Client: An exposed methionine lies amid the site on our target, an ImmA/IrrE family metallo-endopeptidase from Zoogloeaceae.

The target is: MAGWPRVSHEPDDITPRILDFLRRIGVRVSTADLPGKSFLPGIEIEAGGLRVDPSRLQHPGDLLHEAGHLAVLPPDQRCQQGAEVSNDPAQEMMAIAWSWAALTHLALSPEVVFHADGYKGDAQWLIDTYSAGTFIALPMLQWIGLSADPSHAEALGIAPYPHMIRWLREEEATHDAIEH

The starting 74-residue minibinder is: MKINIAGAALYSPNGSPEAFKKAAESEPNIVDLEEITPEEVEAILRSNGDFSDEDIEIAKRVVKLLQRIFFGYQ

Folding the sequences together gives this model.
Amino acid sequence: MAGWPRVSHEPDDITPRILDFLRRIGVRVSTADLPGKSFLPGIEIEAGGLRVDPSRLQHPGDLLHEAGHLAVLPPDQRCQQGAEVSNDPAQEMMAIAWSWAALTHLALSPEVVFHADGYKGDAQWLIDTYSAGTFIALPMLQWIGLSADPSHAEALGIAPYPHMIRWLREEEATHDAIEH
Amino acid sequence: MKINIAGAALYSPNGSPEAFKKAAESEPNIVDLEEITPEEVEAILRSNGDFSDEDIEIAKRVVKLLQRIFFGYQ
């Protein structure tokens, strides 16, 4: 029964699975000591990668949210991205939609990403909304080439969002007009 | 902090990439995210045409979420 209790939503340690996923899709991840008082315990963005302090990481799903911010940037901007919090409302919504796709792909419980420490009472609203198939920000993910709505997916012969065509935005930044 | 309300198709759940592209190409109704009210969000979206009542309600809720994320839980 050892494998049974550890199916999908109850692994004792989901962090290795998230880190492996991020590395596989091309996000650089390294281990570091992060003793400071950050608003994201145990995570720091450095030069388009993530530095992770496992001893301080409280919410492994925050790795997916931060990766979402990196993922939706054009590659040249992504590789320069530092540790600041995004001041872009559109990017925030894209990161939310990206992280929902990621947790779906990994078969993780939604509370892994949408937790009360980060979202307070809005956490449940986000979970309910995405679980009901109301995919806020999907048009933006589609615009930058990461996913597809049902009609587009049908035309392409693929599954629609939360299935992802690709996880990282490519150099073809014809959609830069939507970034502010 | 500014947000393009006419680009609220950015937040439309059943996303038309065409509506999103049109909103991004149109002169935006750029407003102060911190101060915009739900009534103003609705008025802007109705004046810009093709949004359903459902899309408008979702946009208002998303603006509220963003206000909480960037300016606190008011």

Consultant: All structures and binding outcomes here are computed, and none is measured. Each mutant adds swaps to the best binder so far, the template.

Client: What do p.Leu66Arg, p.Arg68His and p.Phe70Tyr do?

Consultant: They are predicted to weaken binding greatly, and no reliable pose emerges. In the template's third helix, Leu66 rests on target Pro89, Glu92 and Met93, a largely nonpolar patch that probably suits arginine poorly.

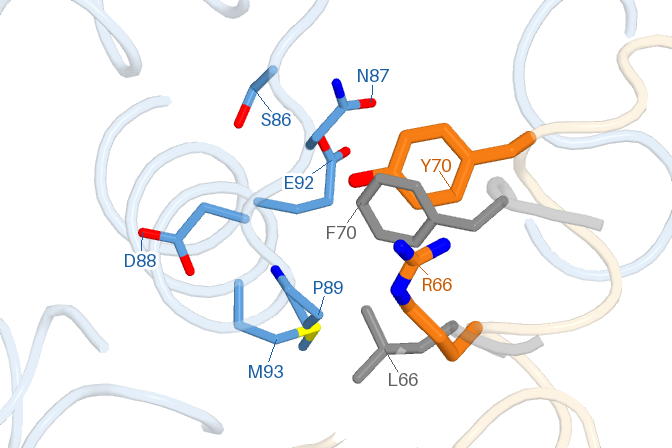
Swaps p.Phe70Tyr and p.Leu66Arg are overlaid on the template's pose, old side chains gray and new orange, with target Pro89, Glu92 and Met93 blue. These views use one predicted model apiece and draw its polar contacts as dashes; the discussion ignores those that don't recur across predictions.

Client: And p.Leu10Pro, p.Phe20Tyr and p.Leu65Phe?

Consultant: Predicted binding is about unchanged. The larger Phe65 reaches target Ile96, Tyr119, Trp125 and Leu126, but the binder shifts and its residue 20 leaves target Met140 and Trp143. Gains and losses may cancel.

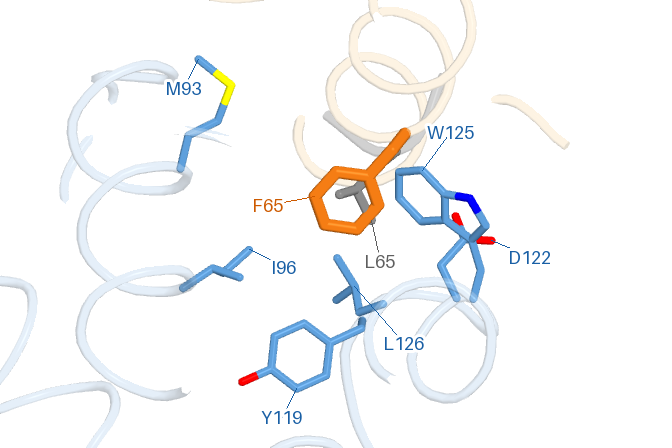
Swap p.Leu65Phe appears with target Ile96, Tyr119 and Trp125.

Client: What about p.Leu65Phe with p.Tyr11Trp and p.Leu33Ala?

Consultant: That mutant ranks worse. Phe65 finds the same hydrophobic pocket, but binder loop residues 11 and 33 lose target Met140 and Pro89 respectively, which may outweigh it.

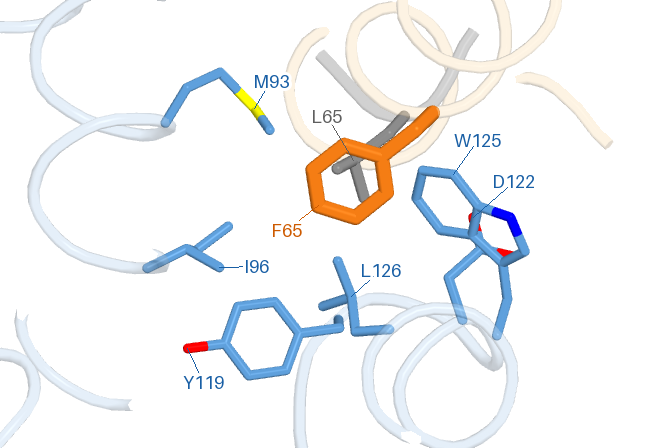
Swap p.Leu65Phe appears with target Met93, Trp125 and Leu126.

Client: How about p.Pro17Leu, p.Phe20Leu and p.Arg68Val?

Consultant: They are predicted to impair binding. In the binder's first helix, Leu20 keeps target Trp143 but loses Met140, while uncharged Val68 gives up a salt bridge to target Asp122.

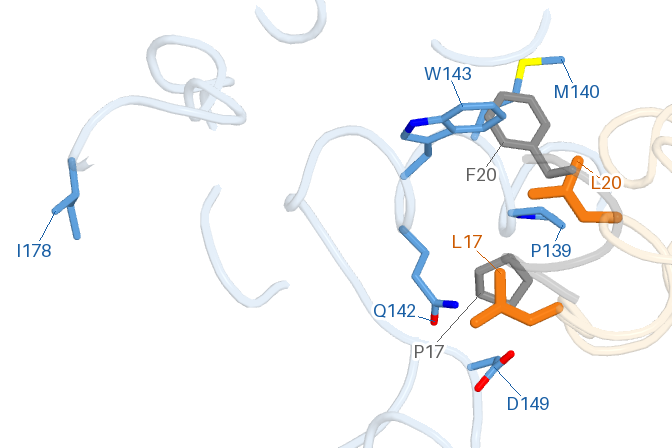
Swaps p.Phe20Leu and p.Pro17Leu appear with target Met140, Gln142 and Trp143.

Client: And p.Ala24Leu, p.Val62Phe and p.Ile69Arg?

Consultant: This mutant is predicted to bind worse. Leu24 gains target Trp143, Phe62 adds target Ile96 and Trp125, and Arg69 pairs with target Glu92. Binder Leu65 and Leu66 lose some packing, so crowding is possible, but the contacts give no clear explanation.

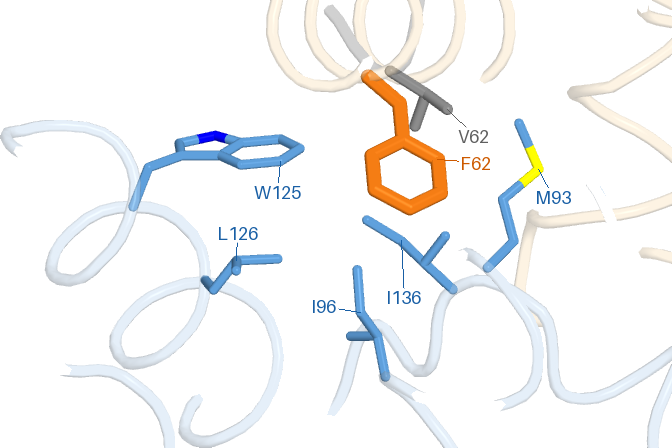
Swap p.Val62Phe appears with target Ile96, Trp125 and Ile136.

Client: What of p.Ala9Thr, p.Phe20Pro and p.Phe70His?

Consultant: The mutant ranks far worse. Pro20, a poor helix former, loses target Met140 and Trp143. His70 keeps target Asn87 but loses Pro89 and Glu92, so separate patches both lose aromatic packing.

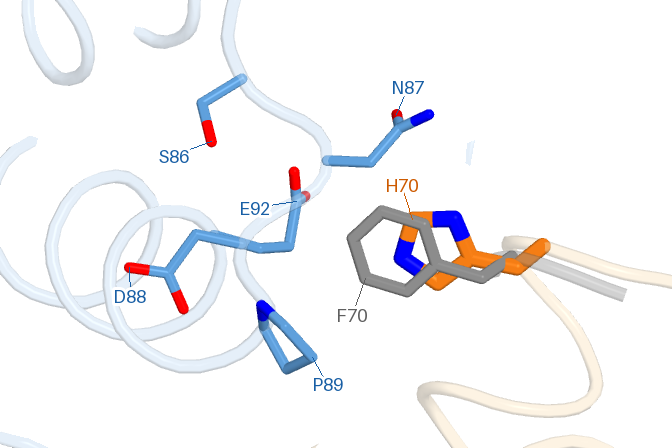
Swap p.Phe70His appears with target Asn87, Pro89 and Glu92.

Client: And p.Leu10Phe, p.Gly15Glu and p.Leu66Phe?

Consultant: They are predicted to weaken binding sharply. Both swapped loop residues lose their light touch on target Pro139, and Phe66 loses target Glu92. Binder Tyr11 and Leu65 leave target Met93, perhaps displaced by the bulkier ring.

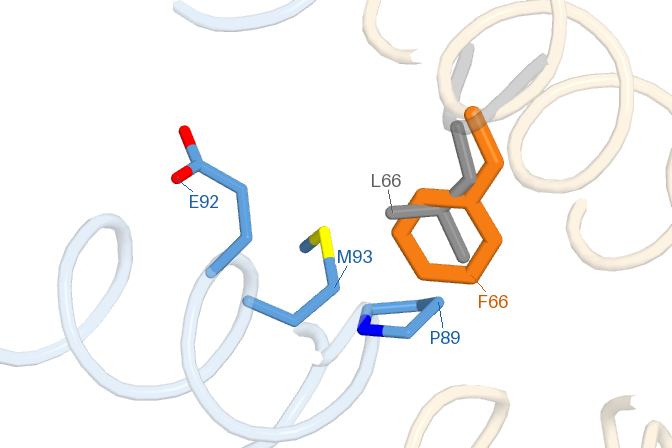
Swap p.Leu66Phe appears with target Pro89, Glu92 and Met93.

Client: What follows from p.Tyr11Val, p.Lys21Leu and p.Leu65Lys?

Consultant: The mutant ranks far worse and cannot be placed reliably. Template Tyr11 and Leu65 both cover target Met93; shrinking one and charging the other plausibly spoils that nonpolar cover.

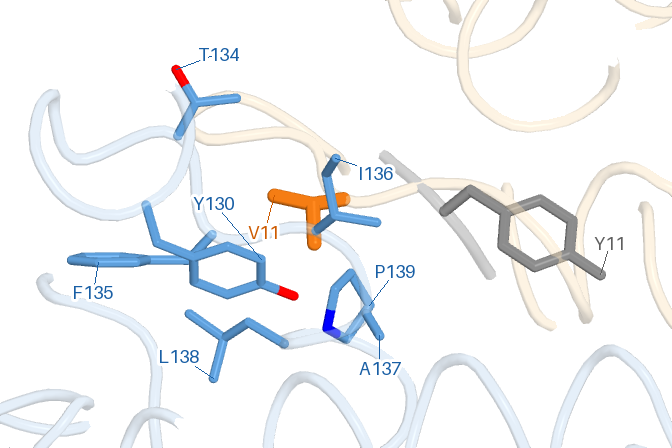
Swap p.Tyr11Val is overlaid on the template's pose near target Phe135, Ile136 and Leu138.

Client: And p.Lys2Glu, p.Leu33Lys and p.Arg68Ser?

Consultant: It is predicted to bind worse. Binder residue 2 still grazes target Pro89, while residue 33 no longer does. Short, neutral Ser68 loses the salt bridge to target Asp122, a likely cost.

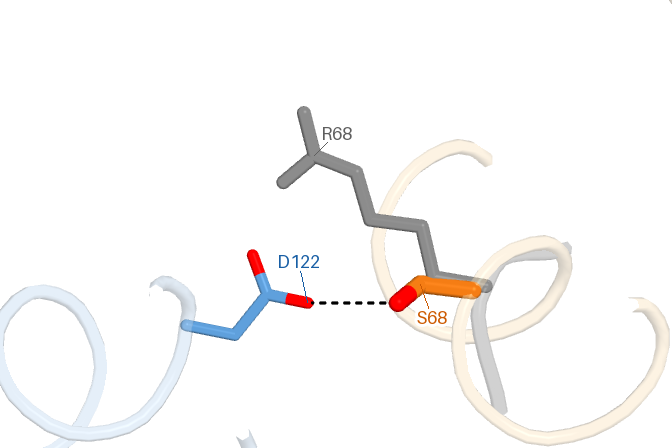
Swap p.Arg68Ser appears with target Asp122.

Client: How do p.Pro17Gly, p.Arg61Val and p.Leu66Asp fare?

Consultant: They are predicted to impair binding severely, leaving the pose uncertain. Template Arg61 also pairs with target Asp122, which valine cannot do, and Asp66 would bring a like charge beside target Glu92.

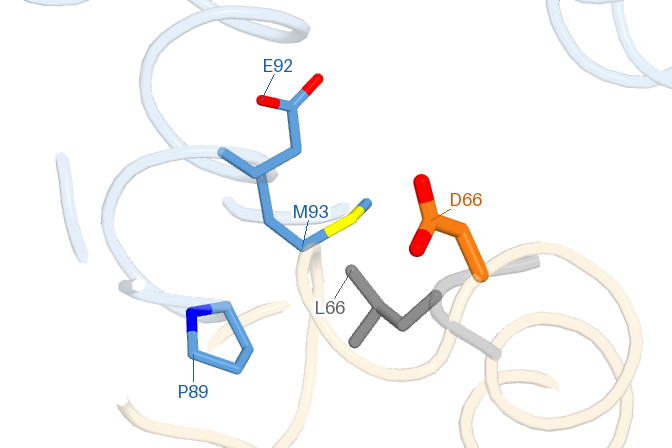
Swap p.Leu66Asp is overlaid on the template's pose near target Pro89, Glu92 and Met93.

Client: And p.Pro13Lys, p.Asn14Gln and p.Arg61Leu?

Consultant: This mutant ranks far worse. Leu61 trades target Asp122 and Trp125 for Ile136, the binder's loop loses target Thr134 at position 13, and the pose moves. The lost salt bridge may help position the helix.

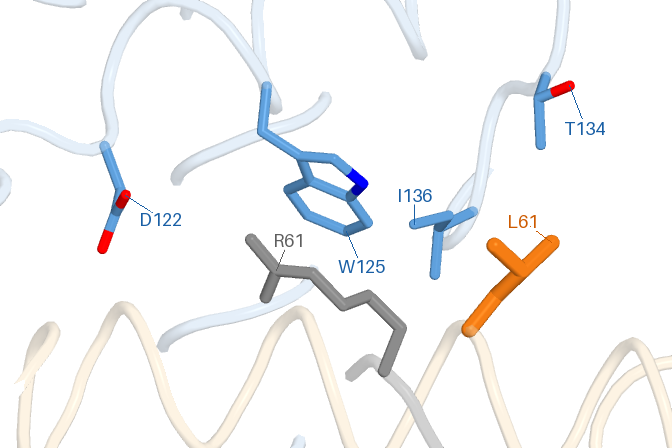
Swap p.Arg61Leu appears with target Asp122, Trp125 and Ile136.

Client: What about p.Pro17Leu, p.Lys21Tyr and p.Arg61Tyr?

Consultant: It ranks about level with the template, still the starting design. Tyr61 hydrogen-bonds to target Asp122 and lies against Trp125, apparently covering both of arginine's roles. Leu17 adds target His152 and Tyr21 settles on target Trp143, without net gain.

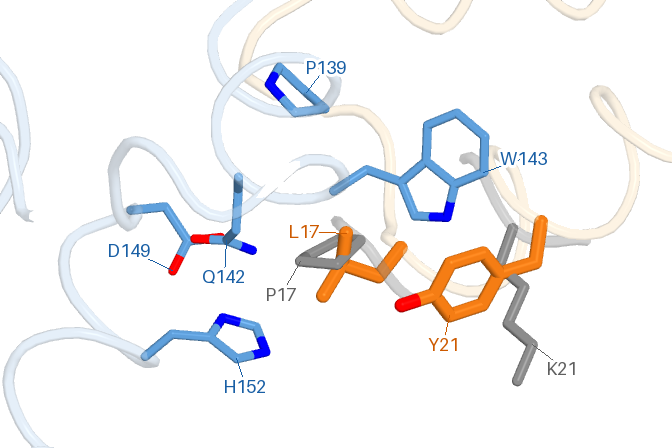
Swaps p.Pro17Leu and p.Lys21Tyr appear with target Gln142, Trp143 and His152.

Client: And p.Phe20Leu, p.Ile58Arg and p.Phe70Ile?

Consultant: The mutant is predicted to bind far worse, with no dependable pose. Removing both interface rings and putting a charge where binder Ile58 meets target Ile136 could each contribute.

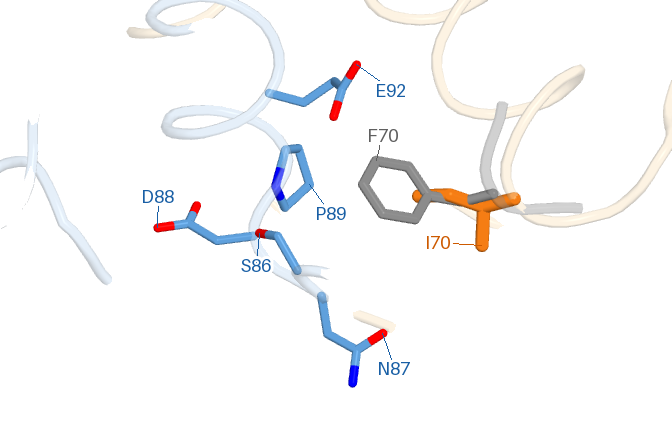
Swap p.Phe70Ile is overlaid on the template's pose near target Asn87, Pro89 and Glu92.

Client: How about p.Ile3Leu, p.Pro17Trp and p.Leu65Phe?

Consultant: They are predicted to strengthen binding, and this mutant becomes the template. Where Pro17 meets only target Gln142, the broad Trp17 also covers target Pro139 and Trp143 and hydrogen-bonds to His152. Leu3, on the first strand, sits more firmly on target Pro89, and Phe65 fills its pocket. Since Phe65 also occurs in mutants that gain nothing, its companions probably matter.

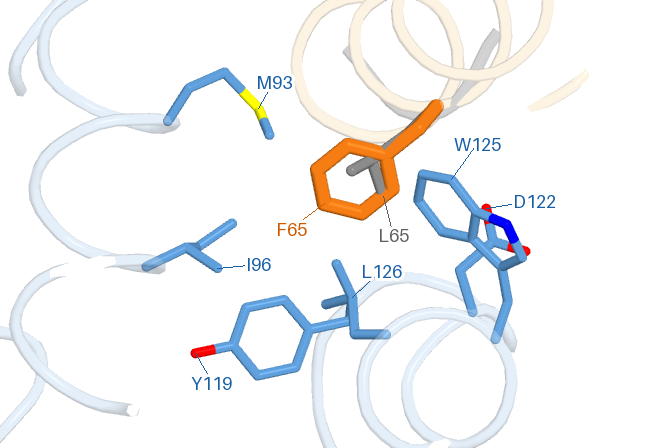
Swap p.Leu65Phe appears with target Ile96, Tyr119, Trp125 and Leu126.

Client: And p.Asn14Asp, p.Trp17Tyr and p.Phe20Tyr?

Consultant: Predicted binding hardly changes, so the template stays. Tyr17 keeps tryptophan's packing partners without the hydrogen bond, Tyr20 retains target Pro139, Met140 and Trp143 but loses Ile178, and Asp14 makes no lasting contact. This patch seems to accept different aromatic rings.

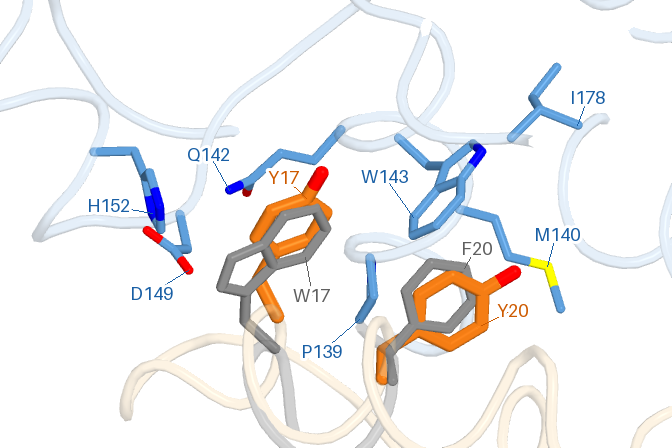
Swaps p.Trp17Tyr and p.Phe20Tyr appear with target Pro139, Met140 and Trp143.

Client: What of p.Leu10Pro, p.Pro28Ala and p.Ile69Leu?

Consultant: They are predicted to improve binding, and all enter the template. Proline lacks an amide hydrogen, and residue 10 exchanges a backbone hydrogen bond with target Ala137 for packing on Thr134. Binder Tyr11 gains a backbone bond to target Phe135, suggesting a reseated loop. Leu69 keeps target Tyr119 and trades Lys120 for Glu92, while Ala28 makes no stable contact. No swap can be credited alone.

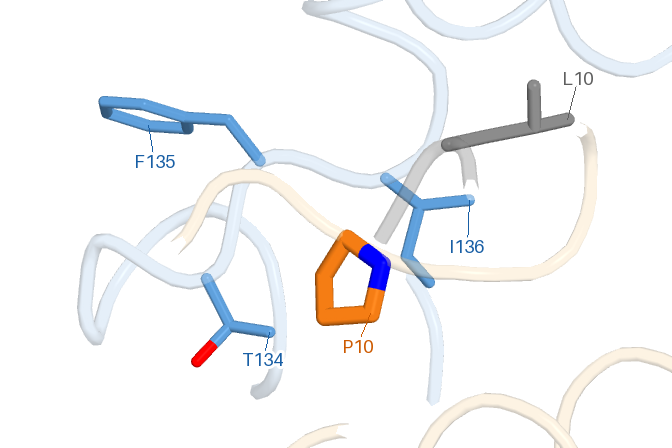
Swap p.Leu10Pro appears with target Thr134, Phe135 and Ile136, the old binder overlaid on the new pose.

Client: And p.Met1Leu, p.Ile30Asp and p.Gly72His?

Consultant: That mutant ranks about the same and is not kept. Leu1 touches target Asn87 and Pro89 as methionine does, and Asp30 stays clear. His72 hydrogen-bonds to target Lys120, perhaps offset by packing lost elsewhere on target Pro89 and Ile178.

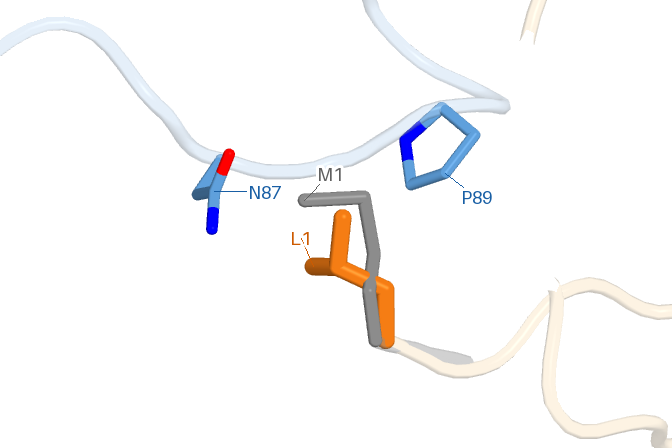
Swap p.Met1Leu appears with target Asn87 and Pro89.

Client: Which design is best overall?

Consultant: The one carrying p.Ile3Leu, p.Leu10Pro, p.Pro17Trp, p.Pro28Ala, p.Leu65Phe and p.Ile69Leu. It is predicted to bind better than the start, with a confidently modelled interface.

Its sequence is: MKLNIAGAAPYSPNGSWEAFKKAAESEANIVDLEEITPEEVEAILRSNGDFSDEDIEIAKRVVKFLQRLFFGYQ

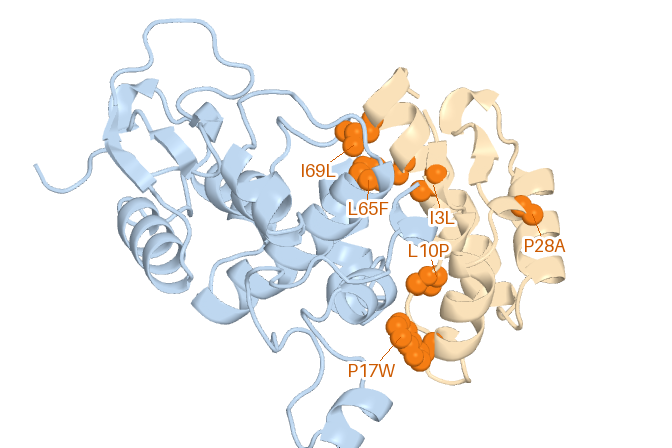
The final complex shows the target pale blue, the binder pale orange and the changed side chains as orange spheres.

Client: So what does this target want?

Consultant: The predictions favor aromatic rings at binder positions 17 and 20, against target Pro139 and Trp143. Along the third helix they favor Phe65 in the pocket by target Ile96 and Trp125, with Leu66, Leu69 and Phe70 over the surface around target Pro89 and Glu92. Target Asp122 suits polar partners: arginine at binder position 68, and arginine or tyrosine at 61. The binder's Pro10 and Tyr11 add loop packing and a backbone hydrogen bond.

They disfavor charges at binder positions 58, 65 and 66, extra bulk at 62 or 66, aliphatic residues at 11, 20, 61 or 68, and replacing Phe70. Because the swaps always come in groups, each preference is an inference.